The site on this putative pre-16S rRNA nuclease posed a problem of mixed chemistry. Its helices presented greasy side chains right beside lysines, while neighboring strands and loops added tyrosines and an arginine. A binder had to cover nonpolar surface without stranding the charged and polar groups around it.

Target, from Mycoplasmatota (possibly a single domain): MGKYNRILALDLGIKTCGFAISDQNWKISYPLEQFNFNRYDFASVISRIAFWMKEYPISILVLGYPLTLAGKISPRTKMVEYFADLVKKNYEIKVVFQDERLTTKQAQTFLLDLGISFKKRQKVIDKLAAQIILERFLNTKKG

Starting nanobody (VHH): DVQLQASGGGSVQAGGSLRLSCVASQNNVFRFFAGWYRQVPGSQRERVALIGNDFTEYAGSVEGRFTISRDNAKNSIYLQMNNLKPEDSAVYYCRAVFLGSYWGQGTQVTVSS

A model of the two together, with the target as the first chain:
């Protein structure tokens, strides 16, 4: 039995969202789901968070924070900030931003090294990027 | 920690069958990609089978004879090996294939002529 409630991490896009989840000891992250939704239908993503909160005890939600490569706020960054406010309005859960620069590239490189075709990669890349976001957050807790 | 426990190896005559099992100590370990690999002494470990979200892949030498499967409720993957040949003799390893991937301890398969 683990010490902690789990951490759920999201890589939120306009029409897809990657989910990843921690173990009960906050040591390991797993890719969980790539969820598709109608463009900008963030209410569907809010509902999907509730689904996972029923499956696992979750105390922290980590959102990838999509700064530009130069580290600047963008429309994507503002979208995630708006989504964080929606989560806080619907749930009493701690919401934390995590720098996600280059996470999709890292996920793509991993899948290419496995020899996974482009079509198959597109079905899983966001949940793997969410795992990378969660790994980064977990590493900050080890220090 | 994540532990993967492989079992089901053994000795069998050529043409026989074996079923390998691998159980994970935690949920979600096999939710992404999972695979079976094999190694004979002095050779590199080779991928035998891979299972993803909605596909499976096999090494050409085992295609049509081996079947990988997954049971997420039991945190397990399996390798059904039919029509076994002496060339299939090896230590077989299961693997959870994602960032921070994990390997099971090997299970020996020996196929006699």

All structures and binding outcomes here were predictions, with no experimental affinity measurements behind them. Each mutant was compared with the parent sequence, the best design up to that point. Numbering runs sequentially along each chain rather than by an antibody scheme. Mutated residues belong to the nanobody, and the partners they touch belong to the target.

## Leucine 99 to tyrosine

Leu99, in CDR3, lay against the target's Phe110, Leu128, Gln131 and Ile132, with a backbone hydrogen bond to Gln131. With tyrosine there, the predicted effect was strongly negative, and no reliable pose emerged. A large ring with a polar tip probably fitted poorly among these mostly nonpolar helix residues.

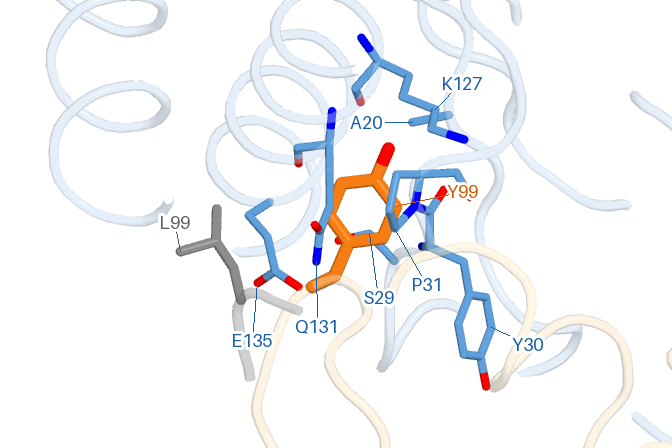
Leucine 99 to tyrosine, overlaid on the earlier pose near Tyr30, Pro31 and Gln131, with the old side chain gray, the new one orange and target residues blue. Only one of the repeated predictions is pictured each time, with dashes for its possible hydrogen bonds; the description keeps to bonds found in a majority of the models.

## Phenylalanine 33 to valine

Phe33, in CDR1, covered a hydrophobic patch formed by Leu111, Leu114, Ile116 and Val124. The valine mutant was predicted to bind worse. Its placement was uncertain, but valine was plausibly too short to span the patch.

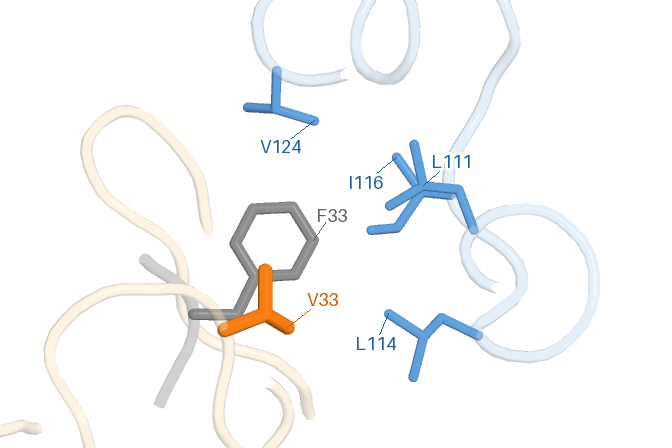
Phenylalanine 33 to valine, with target Leu111, Leu114, Ile116 and Val124.

## Phenylalanine 55 to lysine

In CDR2, Phe55 rested on the target's Lys120. On mutation to lysine, the modelled interface deteriorated sharply and had no dependable geometry. A ring can lie along a lysine's hydrocarbon stem, whereas another positive charge was likely repelled.

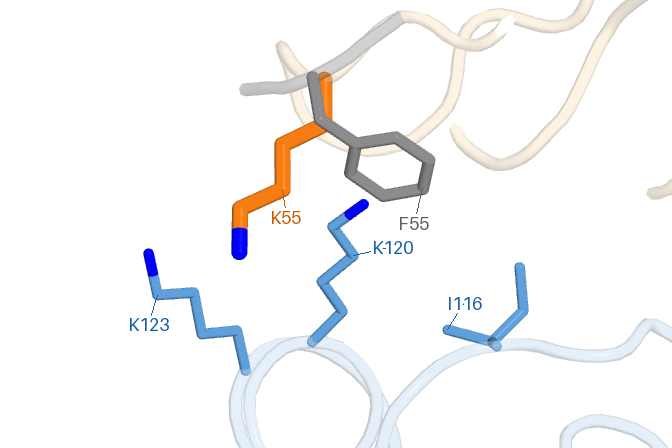
Lysine at position 55, overlaid on the earlier pose beside target Ile116, Lys120 and Lys123.

## Aspartate 54 to tyrosine

Asp54, also in CDR2, formed a salt bridge with Lys123. The predicted effect of tyrosine was negative, and the mutant could not be placed with confidence. Removing the charge that complemented this lysine was the simplest explanation.

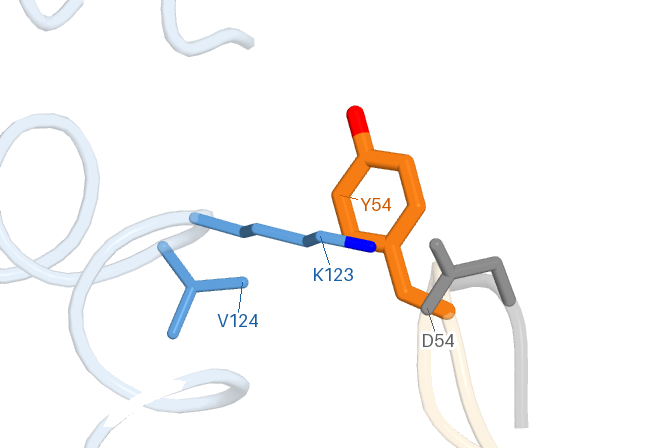
Tyrosine at position 54, overlaid on the earlier pose near target Lys123 and Val124.

## Leucine 99 to lysine

This mutation put a long, charged side chain where Leu99 met Phe110, Leu128, Gln131 and Ile132. The mutant was predicted to bind far worse, with no settled pose. Burying a charge against that surface would probably have been costly.

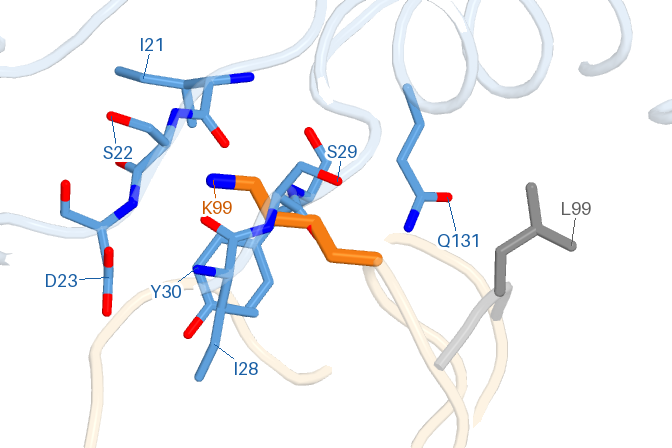
Lysine at position 99, overlaid on the earlier pose near target Asp23, Tyr30 and Gln131.

## Phenylalanine 98 to proline

Phe98, in CDR3, sat against the target's Tyr30 and Pro31. With proline, the modelled interface deteriorated, leaving the binding geometry unclear. Proline both removed the aromatic face and constrained the backbone, and either could have been responsible.

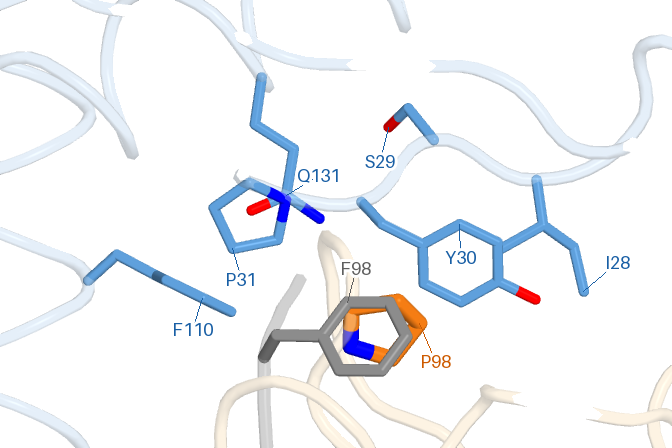
Phenylalanine 98 to proline, with target Tyr30, Pro31, Phe110 and Gln131.

## Asparagine 28 to glutamate

Asn28, in CDR1, touched Tyr30 and hydrogen-bonded to Tyr56. The predicted effect of glutamate was positive, and this mutant became the parent sequence.

Glu28 stayed against Tyr30 and formed a salt bridge with the target's Arg6. Its extra length and negative charge seemed to suit that arginine, outweighing the loss of the backbone hydrogen bond between nanobody Leu99 and target Gln131.

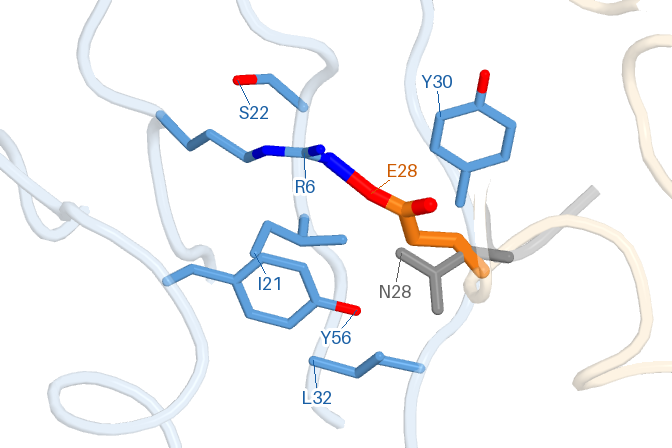
Asparagine 28 to glutamate, with target Arg6, Tyr30 and Tyr56.

## Arginine 31 to isoleucine

Arg31, in CDR1, leaned on the target's Leu32. The isoleucine mutant was predicted to bind much worse and lacked a credible pose. That modest contact did not explain so large an effect; a branched, nonpolar residue may have disturbed the loop itself.

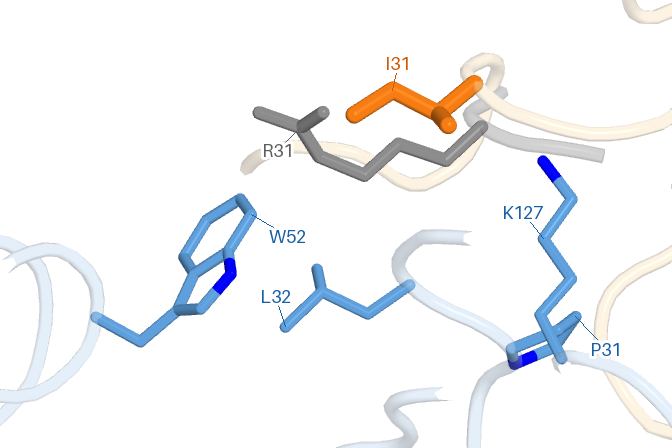
Isoleucine at position 31, overlaid on the earlier pose near target Pro31, Leu32, Trp52 and Lys127.

## Phenylalanine 55 to leucine

In the current parent sequence, Phe55 touched Ile116 as well as Lys120. Leucine had a strongly negative predicted effect, and the complex was left poorly defined. Hydrophobicity alone was apparently insufficient, which suggested that the flat ring mattered.

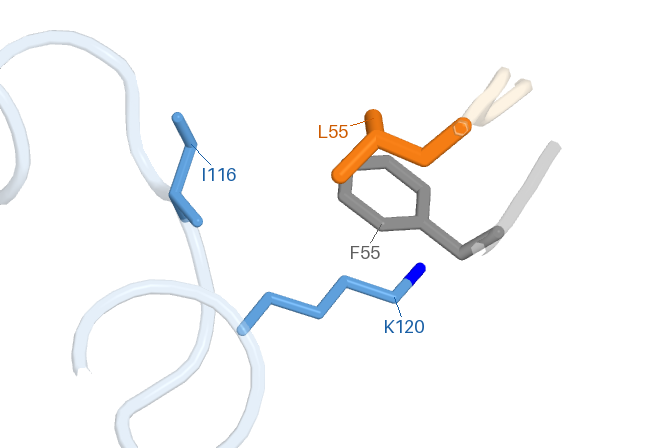
Phenylalanine 55 to leucine, with target Ile116 and Lys120.

## Valine 29 to phenylalanine

Val29, in CDR1, lay against Tyr30. With phenylalanine, the modelled interface improved greatly, and the mutation joined Glu28 in the parent sequence.

Phe29 had the same partner, but probably offered its ring a broader surface. Elsewhere, nanobody Tyr102 came to rest on target Ile28 and nanobody Leu99 regained its backbone hydrogen bond to Gln131, while nanobody Phe33 left Leu114. Some of the gain may therefore have come from a resettling of the loops.

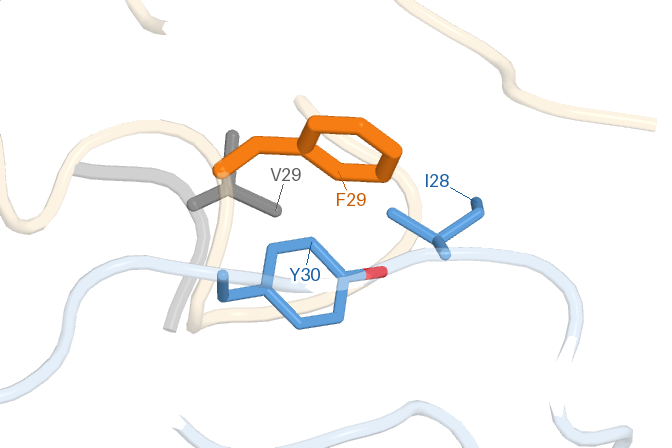
Valine 29 to phenylalanine, with target Ile28 and Tyr30.

## Tyrosine 102 to threonine

Tyr102, in CDR3, now contacted the target's Ile28. Threonine in its place was predicted to bind far worse. Thr102 made no lasting contact with the target, presumably being too short, and the return of nanobody Phe33 to Leu114 did not compensate.

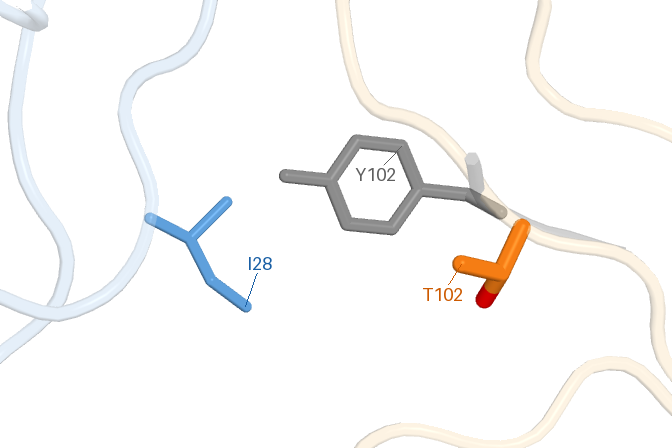
Tyrosine 102 to threonine, with target Ile28.

## Phenylalanine 55 to tyrosine

This mutation added a hydroxyl to the ring lying on Ile116 and Lys120. The predicted effect was negative.

Tyr55 kept those partners, and nanobody Val97 reached Phe110. However, the salt bridges from nanobody Asp54 to Lys123 and from nanobody Glu57 to Lys120 disappeared. The ring seemed to preserve the packing that lysine and leucine could not, while the hydroxyl may have unsettled the nearby charge pairs.

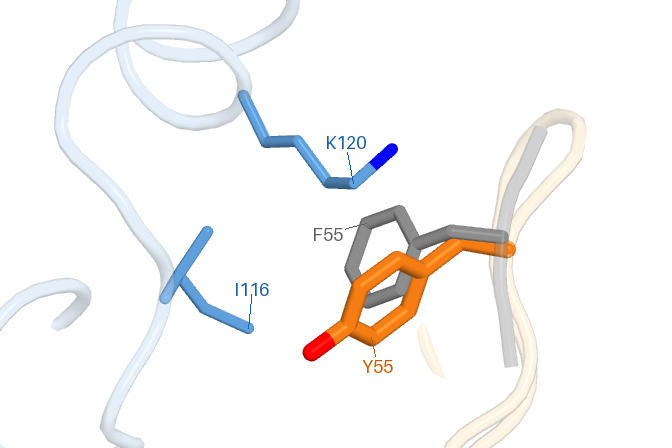
Phenylalanine 55 to tyrosine, with target Ile116 and Lys120.

## Leucine 99 to isoleucine

At this stage Leu99 touched Phe110, Leu128 and Ile132, and its backbone bonded to Gln131. The isoleucine mutant was predicted to bind better and was carried forward as the parent sequence.

Ile99 kept Phe110, Ile132 and the hydrogen bond, but lay against Gln131 instead of Leu128. Nanobody Val97 gained Phe110, while nanobody Arg31 and Phe33 lost Leu32 and Leu111, respectively. The contacts alone did not explain the gain. Unlike tyrosine or lysine, isoleucine retained leucine's size and nonpolar character, and its different branching perhaps fitted more snugly.

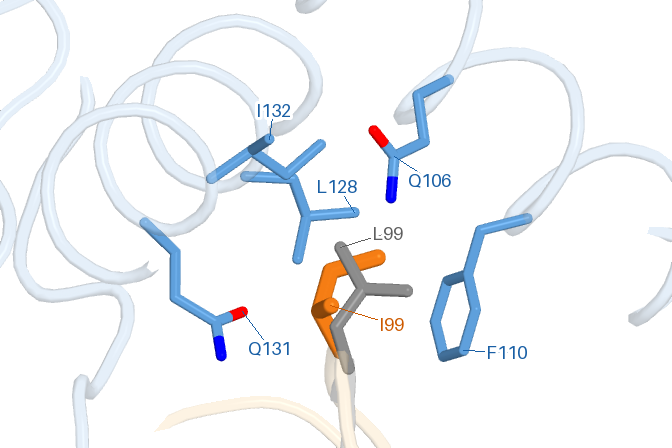
Leucine 99 to isoleucine, with target Phe110, Leu128, Gln131 and Ile132.

## Glutamate 57 to proline

Glu57, in CDR2, formed a salt bridge with Lys120. Under proline, the modelled interface deteriorated.

Pro57 had no persistent target partner. Nanobody Asp54 picked up Lys120 and nanobody Phe29 reached Ile28, but these were not enough. The lost charge, or proline's restriction of the backbone, was the likely cost.

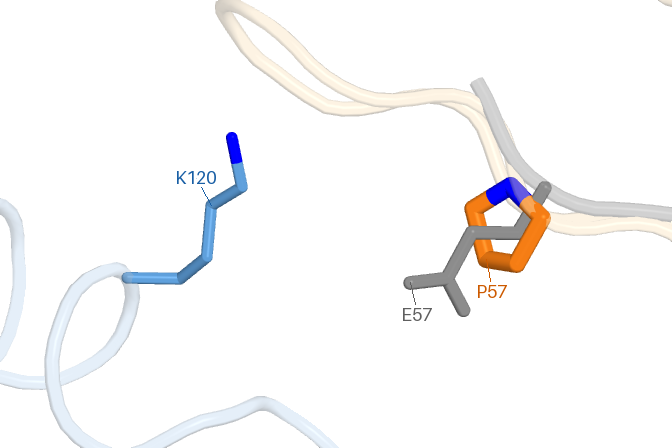
Glutamate 57 to proline, with target Lys120.

## Phenylalanine 32 to tyrosine

Phe32, in CDR1, nestled among the target's Pro31, Val124, Lys127 and Leu128. The predicted effect of tyrosine was strongly negative.

Tyr32 retained these contacts and even hydrogen-bonded to the backbone of Val124, while nanobody Phe33 shifted from Val124 to Leu114. The new bond probably failed to repay the cost of forcing a hydroxyl into a close-fitting, largely nonpolar space.

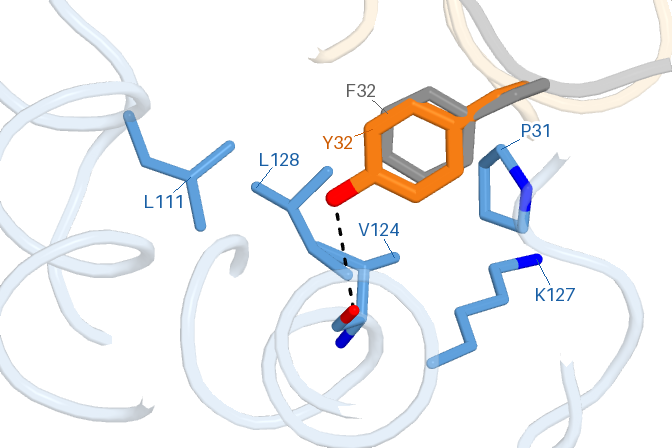
Phenylalanine 32 to tyrosine, with target Pro31, Val124, Lys127 and Leu128.

## Phenylalanine 32 to tryptophan

Here a larger ring system replaced Phe32 against Pro31, Val124, Lys127 and Leu128. This mutant was predicted to bind much worse.

Trp32 touched the same residues, but nanobody Phe55 came away from Ile116. Together with the tyrosine result, this suggested a space with little room beyond phenylalanine, where extra bulk displaced other parts of the interface.

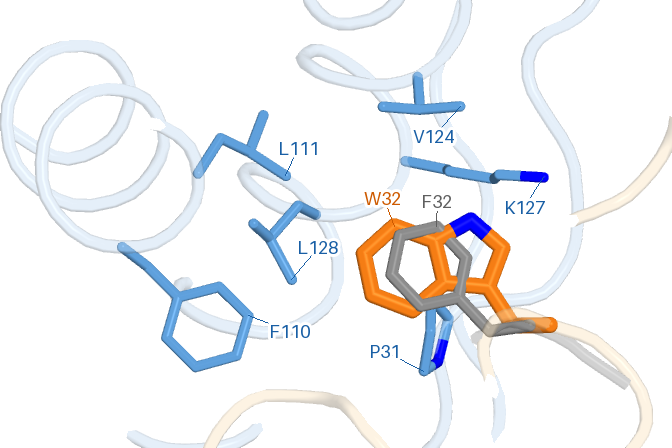
Phenylalanine 32 to tryptophan, with target Pro31, Val124, Lys127 and Leu128.

## Glutamate 28 to threonine

Glu28 paired with Arg6, lay against Tyr30 and Tyr56, and in this parent sequence also hydrogen-bonded to Tyr56. With threonine, the modelled interface deteriorated markedly.

Thr28 kept only Tyr30. Contacts gained by nanobody Phe29 with Ile28 and by nanobody Phe33 with Leu114 did not offset the loss. Like the original asparagine, threonine was shorter and uncharged, supporting the inference that reach and negative charge mattered here.

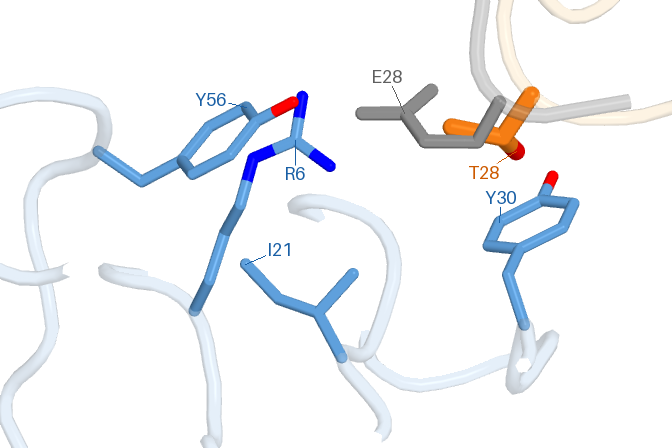
Glutamate 28 to threonine, with target Arg6, Tyr30 and Tyr56.

## The resulting design and the target's preferences

The best design overall combined asparagine 28 to glutamate, valine 29 to phenylalanine and leucine 99 to isoleucine. It was predicted to bind far better than the starting nanobody, with a confidently modelled interface.

Final sequence: DVQLQASGGGSVQAGGSLRLSCVASQNEFFRFFAGWYRQVPGSQRERVALIGNDFTEYAGSVEGRFTISRDNAKNSIYLQMNNLKPEDSAVYYCRAVFIGSYWGQGTQVTVSS

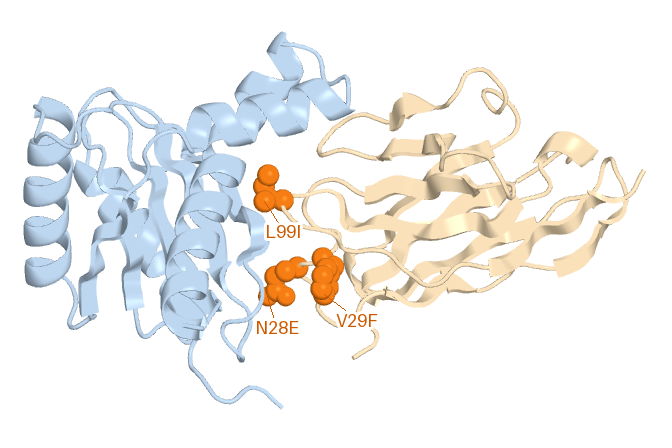
The whole final complex, with the target pale blue, the nanobody pale orange and the side chains that differ from the start as orange spheres.

The predictions favored closely fitted nonpolar side chains over the target's helices. On the nanobody, that meant Phe32 against Val124, Lys127 and Leu128, Phe33 over Ile116 and Val124, Phe55 on Ile116 and Lys120, and a compact Ile99 against Phe110, Gln131 and Ile132. Aromatic rings were also preferred at positions 29 and 98, against the target's Tyr30, and at 102, against its Ile28. Nanobody Val97 and framework Arg47 both contacted target Leu114, but neither was varied.

Around this packing, the predictions favored acidic nanobody residues facing the target's positive charges: Glu28 for Arg6, Asp54 for Lys123 and Glu57 for Lys120. They also favored arginine over isoleucine at 31, although it made no steady contact in the final model.

They disfavored lysine at 55 or 99, tyrosine at 32, 55 or 99, tryptophan at 32, proline at 57 or 98, removal of the acidic groups, and smaller replacements for the contacting rings. In these models, a side chain's fit and its effect on its neighbors appeared to matter more than simply adding bulk or a hydrogen bond.